User: How can a nanobody grip a site that combines greasy helix faces, charged side chains and the exposed backbone of a strand? The target is an acyl-ACP thioesterase-like C-terminal domain-containing protein from an unclassified Akkermansia.

Target sequence: MKNLQPEVREWTAERRDMDSNRHINNAAYLVWALESLPEAWQEEHALIGIHLHFRKESHAGEQMKSLLFRQENLTCHHIMQGDELRAEAVLEWDV

Starting nanobody: QVQLVESGGGLVQPGGSLRLSCAASGSISDFFQIGWYRQAPGEQRESVASMILGYRTRYADSVKGRFTISRDNAKNTVALQMNSLKPEDTAVYYCHAGELINGRVVHYWGQGTQVTVSS

Predicted complex (target, then binder):
Amino acid sequence: MKNLQPEVREWTAERRDMDSNRHINNAAYLVWALESLPEAWQEEHALIGIHLHFRKESHAGEQMKSLLFRQENLTCHHIMQGDELRAEAVLEWDV
Amino acid sequence: QVQLVESGGGLVQPGGSLRLSCAASGSISDFFQIGWYRQAPGEQRESVASMILGYRTRYADSVKGRFTISRDNAKNTVALQMNSLKPEDTAVYYCHAGELINGRVVHYWGQGTQVTVSS
């Protein structure tokens, strides 16, 4: 059964995550997904799959939010600005 | 086949420093993640430091402020500078890399290098 109450993390997009075109680097969405997870999770489980779906670019200074959904060996991450979905990440773990 | 080879381990007194190096047979720019794990006898392997996508660094709380991960693209190596070493840092240190191939993560491990911090 899908969990309707995600774990939520908030942060501000930083200049160090920008590419040379003044956009947040798409790779930053993966970093943000990983950072929304407890360090203990990442120490206990091996990442075995990564599926990142970019929806819209982000910019430094924007207030970001991560909605984390967990199911079995998957973590699903919705990276948001306000109510707007910017990226989705589905991470597969060897649990 | 990617091979990772660690160097720089050894015996050092508490408070001392060591610099570990990891040489890769493939380009280190091909890894989304590269870093260092350690394992002491009877304990689980733990992440020490990692570099994600060539820029984002993360450190275990027990080493923050004492260890620094860096990379040298010209030498195709990743280094771990270990300062203010303590007996609890004694472990085998492993270089690790993660490569993303068609949505799957392929993990590579070195053979490990021993670090012993003792009087």

Reply: It needs nonpolar packing, complementary charges and hydrogen bonds in a single pose. The structures and binding outcomes here are all computed, not measured. Numbering runs sequentially along each chain, not by an antibody scheme.

User: In CDR1, the binder's Phe31 has no steady contact, while His107 in CDR3 hydrogen-bonds to the backbone of target Leu47. Does F31L with H107N strengthen or weaken the predicted complex?

Reply: It weakens it, and no reliable pose emerges. The shorter asparagine may not reach that backbone, though Phe31 could also be supporting its own loop.

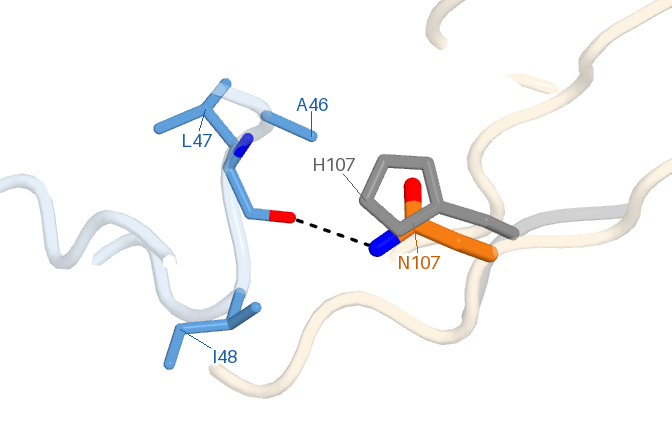
H107N beside target Ala46, Leu47 and Ile48, with the old side chain gray, the new one orange and target residues blue. These views use one predicted model apiece and draw its polar contacts as dashes; the description keeps to bonds found in a majority of the models.

User: The binder's Tyr55 in CDR2 hydrogen-bonds to target Asp17, and its Gly103 in CDR3 pairs backbone to backbone with target Ile50. How is the Y55H, G103Y mutant predicted to bind compared with the running best?

Reply: Far more weakly, with no trustworthy placement. Histidine may fall short of Asp17, and a bulky ring at 103 could disturb the backbone pairing.

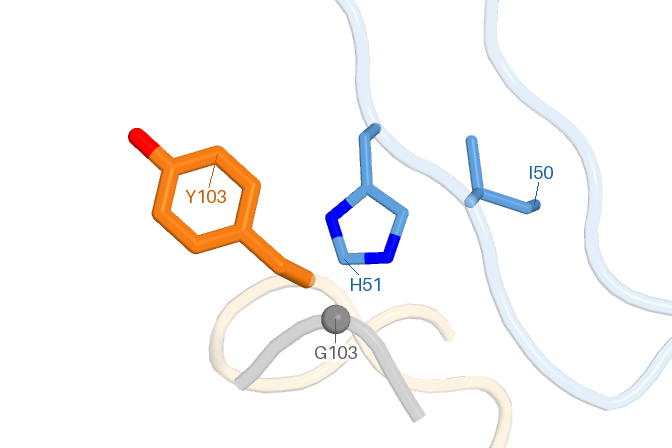
G103Y with target Ile50 and His51.

User: Next come I34M, at a CDR1 position with no steady contact, and L53G, where the CDR2 leucine rests against target Ala27 and Val31. Which is predicted to bind more tightly, mutant or running best?

Reply: The mutant, by a wide margin, and it becomes the running best. Met34 makes no steady contact and Gly53 only grazes Ala27, but the binder's Phe32 gains target Leu30 and its Tyr55 gains target Ala28. Removing leucine may let these rings settle against the helix, although this pair cannot separate the two mutations.

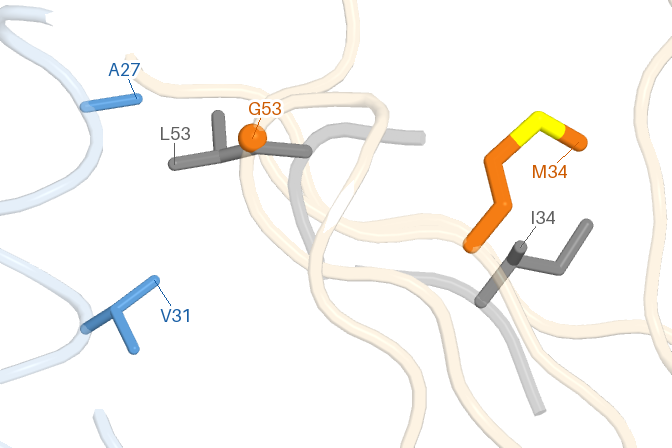
L53G and I34M, with target Ala27 and Val31.

User: The binder's Arg58 brushes target Glu39 and Gln42, and its Arg104 brushes target Ile48 and Gly49. Would R58K with R104P make the binder better?

Reply: Probably not; it looks much worse, and the model cannot place it reliably. Such light contacts explain little. Proline might distort the backbone between the binder's Gly103 and Val105, both of which hydrogen-bond to the target strand.

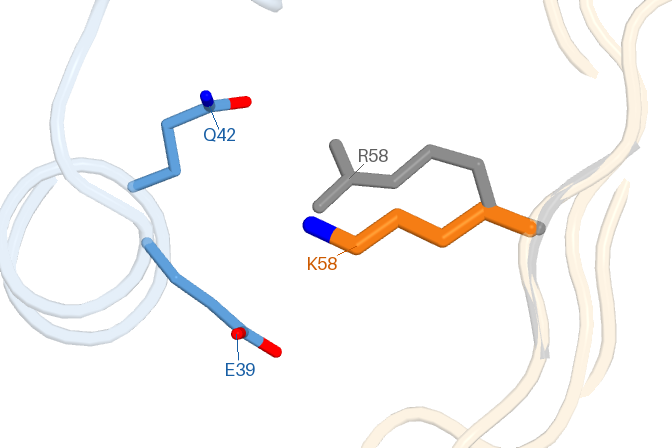
R58K overlaid on the earlier pose, with target Glu39 and Gln42.

User: The binder's Ile52 packs against target Val31 and Leu34. Its Arg56 forms a salt bridge with target Glu35 and lies against Val31 and the like-charged Arg16. With I52V and R56Y, is a firmer hold expected?

Reply: No, a much looser one, with no dependable pose. Tyrosine cannot supply the salt bridge, and valine offers the helix less nonpolar surface. Either loss could matter.

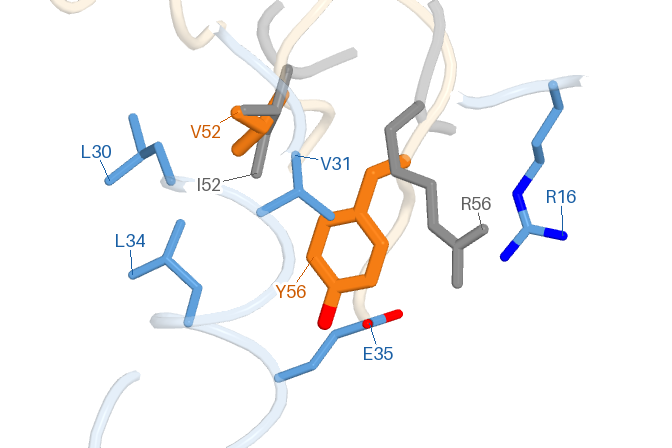
R56Y and I52V, with target Arg16, Val31, Leu34 and Glu35.

User: The binder's Tyr55 now lies against target Arg16, Asp17, Ala28 and Val31, hydrogen-bonding to Asp17, while Gly103 still pairs with target Ile50. Does Y55T with G103S strengthen or weaken the modelled complex?

Reply: It weakens it greatly, leaving the pose uncertain. Threonine has a hydroxyl but lacks tyrosine's reach and broad face, and even serine may be awkward where glycine sits.

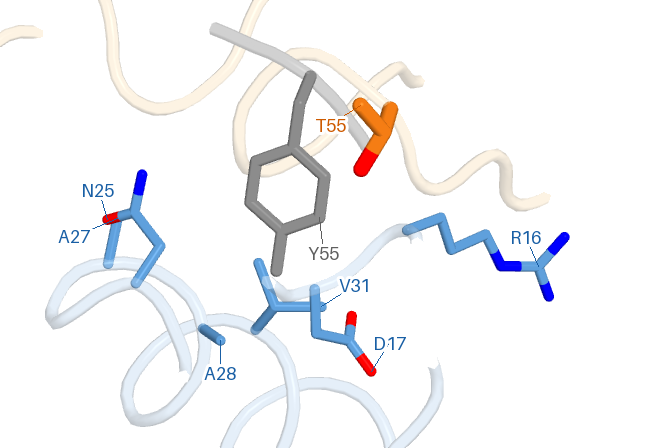
Y55T with target Arg16, Asp17, Ala28 and Val31.

User: In CDR3, Leu100 touches target Ile50, and Arg104 only skims target Ile48 and Gly49. Describe the predicted binding with L100F and R104W.

Reply: It is far weaker than the running best, and no convincing pose appears. Large aromatic rings might crowd or reshape the loop along the strand, but the contacts don't establish a cause.

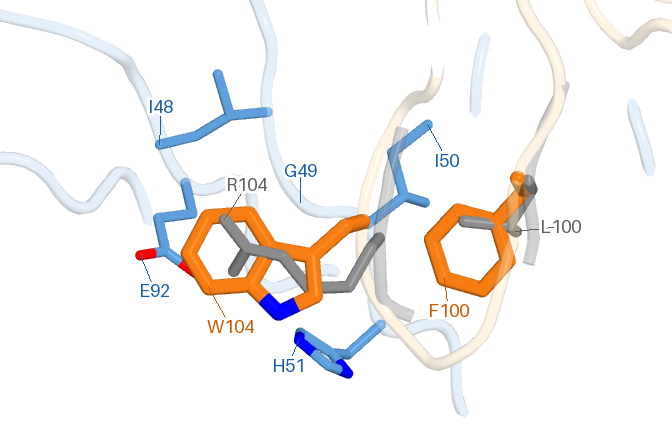
R104W and L100F overlaid on the earlier pose, with target Ile48, Gly49, Ile50 and His51.

User: Y55F removes the hydroxyl from the binder's ring beside target Asp17, and R104F replaces the arginine skimming the strand. Which is predicted to bind more tightly, this mutant or the running best?

Reply: The running best, by far; the mutant finds no reliable pose. Losing the hydrogen bond to Asp17 is a plausible cause, but every mutant that replaces Arg104 also fares badly.

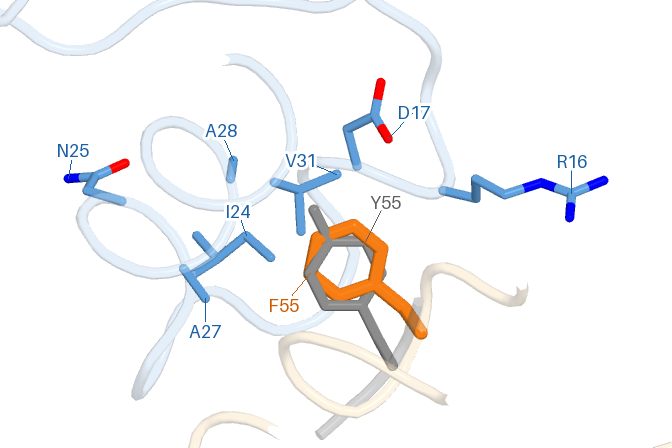
Y55F with target Arg16, Asp17, Ala28 and Val31.

User: The binder's Thr57 has no steady contact, and its Leu100 touches target Ile50. Would T57E with L100N make the binder better?

Reply: Probably, yes. Predicted binding improves, and this becomes the running best. Asn100 still packs against Ile50, so leucine seems dispensable there, while Glu57 has no steady partner. The binder's Arg58 now hydrogen-bonds to target Gln42, which may help, but neither mutation can take the credit alone.

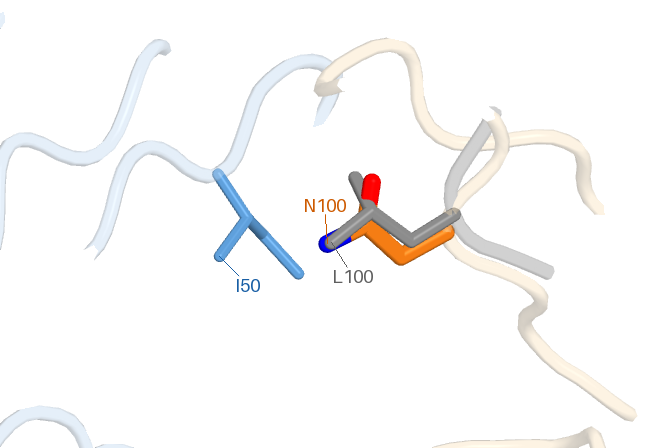
L100N with target Ile50.

User: The binder's Gly53 grazes target Ala27 and Val31, and its Asn102 has no steady contact. With G53L and N102D, is a firmer hold expected?

Reply: No, a looser one. Leu53 packs against Ala27 and Val31 again and Asp102 makes no steady contact, but the binder's Tyr55 loses target Ala28. Leucine may gain its own contacts at the expense of the tyrosine's fit.

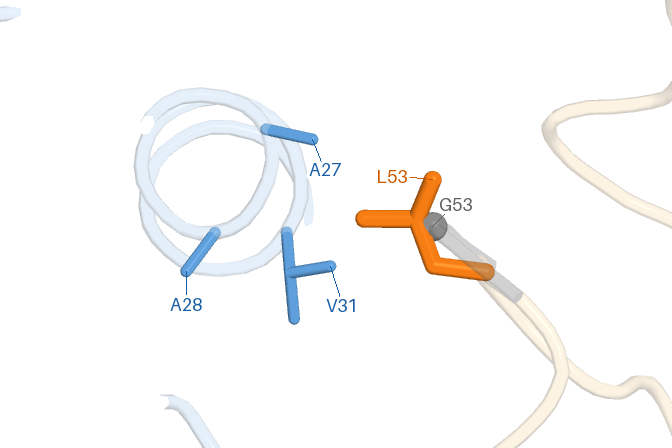
G53L with target Ala27, Ala28 and Val31.

User: The binder's Arg56 now forms salt bridges with target Asp17 and Glu35, and Arg58 hydrogen-bonds to target Gln42. Does R56S with R58K strengthen or weaken the predicted complex?

Reply: It weakens it sharply, and the placement becomes unreliable. Serine has neither the length nor the charge to bridge those carboxylates, and lysine may not reproduce arginine's hydrogen bond.

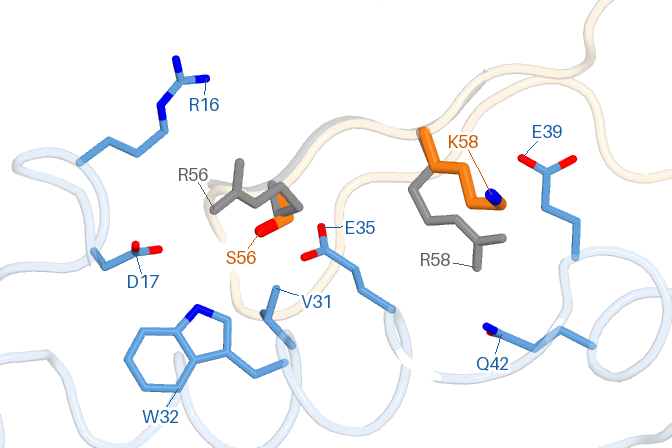
R56S and R58K overlaid on the earlier pose, with target Asp17, Glu35, Glu39 and Gln42.

User: The binder's Met34 has no steady contact, and Gly53 sits lightly by target Ala27 and Val31. How is the M34L, G53L mutant predicted to bind?

Reply: More weakly than the running best. Leu34 stays out of contact and Leu53 meets Ala27 and Val31. The binder's Arg56 gains packing against target Arg16, but Tyr55 loses both Ala28 and Val31, again suggesting that leucine displaces the ring.

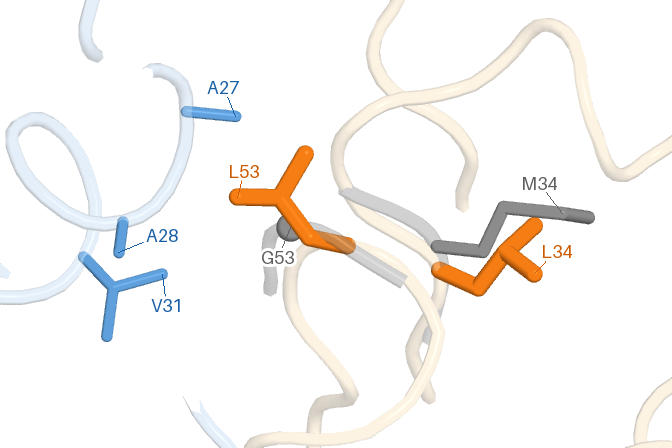
G53L and M34L, with target Ala27, Ala28 and Val31.

User: The binder's Phe32 spans target Leu30, Leu47 and Ile50. Pair F32L with G53L, at the glycine by Ala27 and Val31: which does the model expect to bind more tightly?

Reply: The running best. Leu32 keeps Leu30 and Ile50 but misses Leu47, while Leu53 touches Ala27, Leu30 and Val31. The binder's Tyr55 loses Ala28 and its Val105 loses Gly49. Since G53L accompanies other setbacks, the cost of F32L itself is unclear.

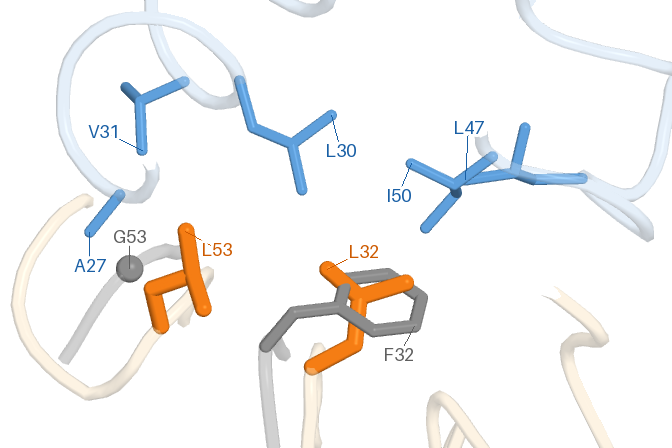
F32L and G53L, with target Ala27, Leu30, Val31, Leu47 and Ile50.

User: The binder's Ile52 rests on target Val31 and Leu34, and Tyr55 fits among Arg16, Asp17, Ala28 and Val31. Would I52F with Y55D make the binder better?

Reply: Probably not; it looks much worse. Phe52 keeps only Val31, and Asp55 merely grazes Arg16. The binder's Phe32 picks up Leu34, and Arg56 trades packing on Glu35 for Arg16. Aspartate gives up the ring and its hydrogen bond, and is probably unwelcome near the target's negative Asp17.

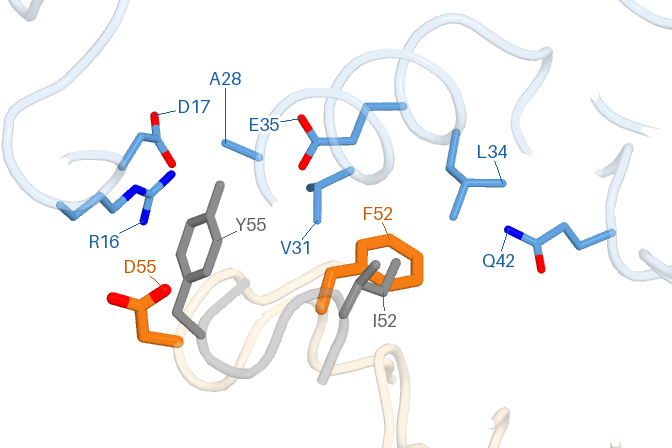
Y55D and I52F, with target Arg16, Asp17, Ala28, Val31 and Leu34.

User: Neither Ile101 nor Asn102 in CDR3 steadily touches the target. With I101V and N102D, is a firmer hold expected?

Reply: No, about the same, so the running best stays. Neither new residue makes steady contact. This suggests that G53L, more than N102D, drives the loss when those two are paired.

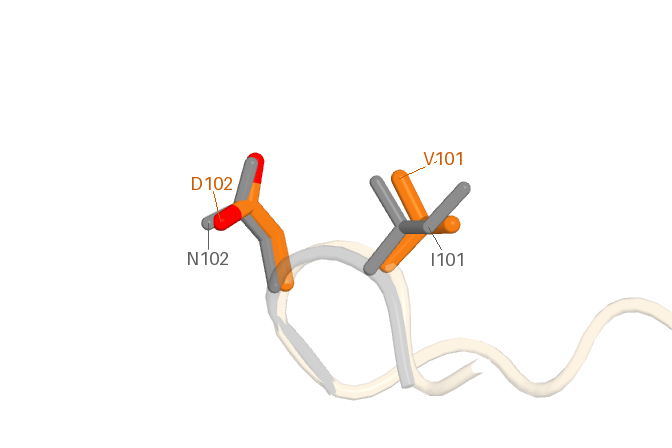
I101V and N102D, with no target residue close enough to be drawn.

User: The binder's Arg56 bridges target Asp17 and Glu35, and its Gly103 pairs with the backbone of target Ile50. Does R56D with G103A strengthen or weaken the modelled complex?

Reply: It weakens it severely, and no credible pose remains. Aspartate would face acidic neighbours that should repel it, and alanine may restrict a backbone shape that glycine allows.

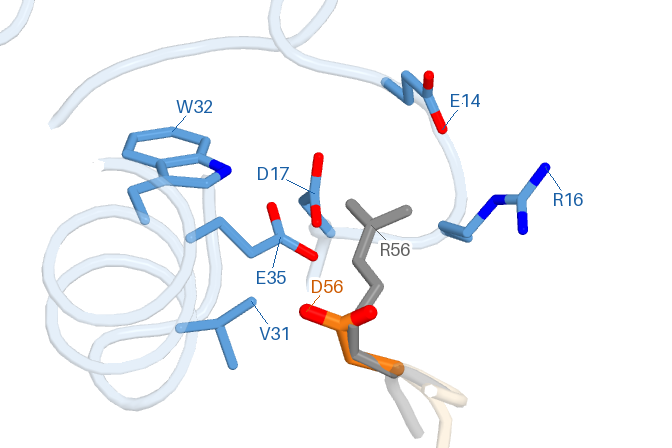
R56D overlaid on the earlier pose, with target Arg16, Asp17, Val31 and Glu35.

User: The binder's Tyr55 hydrogen-bonds to target Asp17, and its Arg58 to target Gln42. Describe the predicted binding with Y55E and R58Y.

Reply: It is far weaker than the running best, with no settled pose. Glutamate replaces the ring with negative charge near Asp17, while tyrosine removes positive charge near target Glu39. Both could contribute.

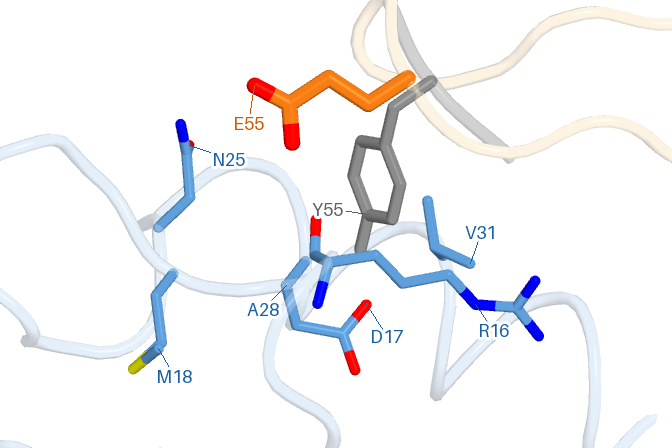
Y55E with target Arg16, Asp17, Ala28 and Val31.

User: Which design comes out best overall?

Reply: The one carrying I34M, L53G, T57E and L100N. It is predicted to bind far better than the start, with moderate confidence in its interface.

Final sequence: QVQLVESGGGLVQPGGSLRLSCAASGSISDFFQMGWYRQAPGEQRESVASMIGGYRERYADSVKGRFTISRDNAKNTVALQMNSLKPEDTAVYYCHAGENINGRVVHYWGQGTQVTVSS

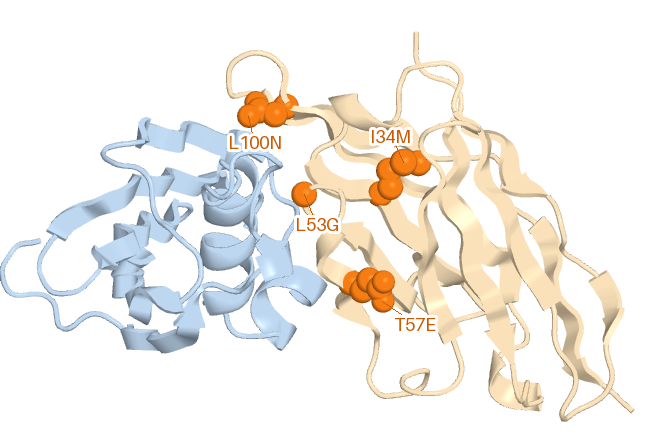
The final complex, with the target pale blue, the binder pale orange and the side chains that differ from the start as orange spheres.

User: What does this target want from a binder?

Reply: The predictions favor nonpolar cover for the target's helix and nearby strand: the binder's Phe32 over Leu30, Leu47 and Ile50, and its Ile52 over Val31 and Leu34. They favor tyrosine at binder position 55, with its ring on Ala28 and Val31 and its hydroxyl at Asp17, and glycine at 53, apparently to leave it room. Long, positive arginines suit 56, facing target Asp17 and Glu35, and 58, reaching Gln42.

Along the strand, they favor backbone pairing from the binder's Gly103 to Ile50 and from Val105 to Ile48, with His107 bonding to the backbone of Leu47. Asparagine suits binder position 100, and 101 and 102 tolerate the modest changes tried.

They disfavor leucine at 53, acidic residues at 55 or 56, side chains at 103, and proline or aromatic rings at 104. Every mutant carries paired mutations, so these individual preferences remain inferences.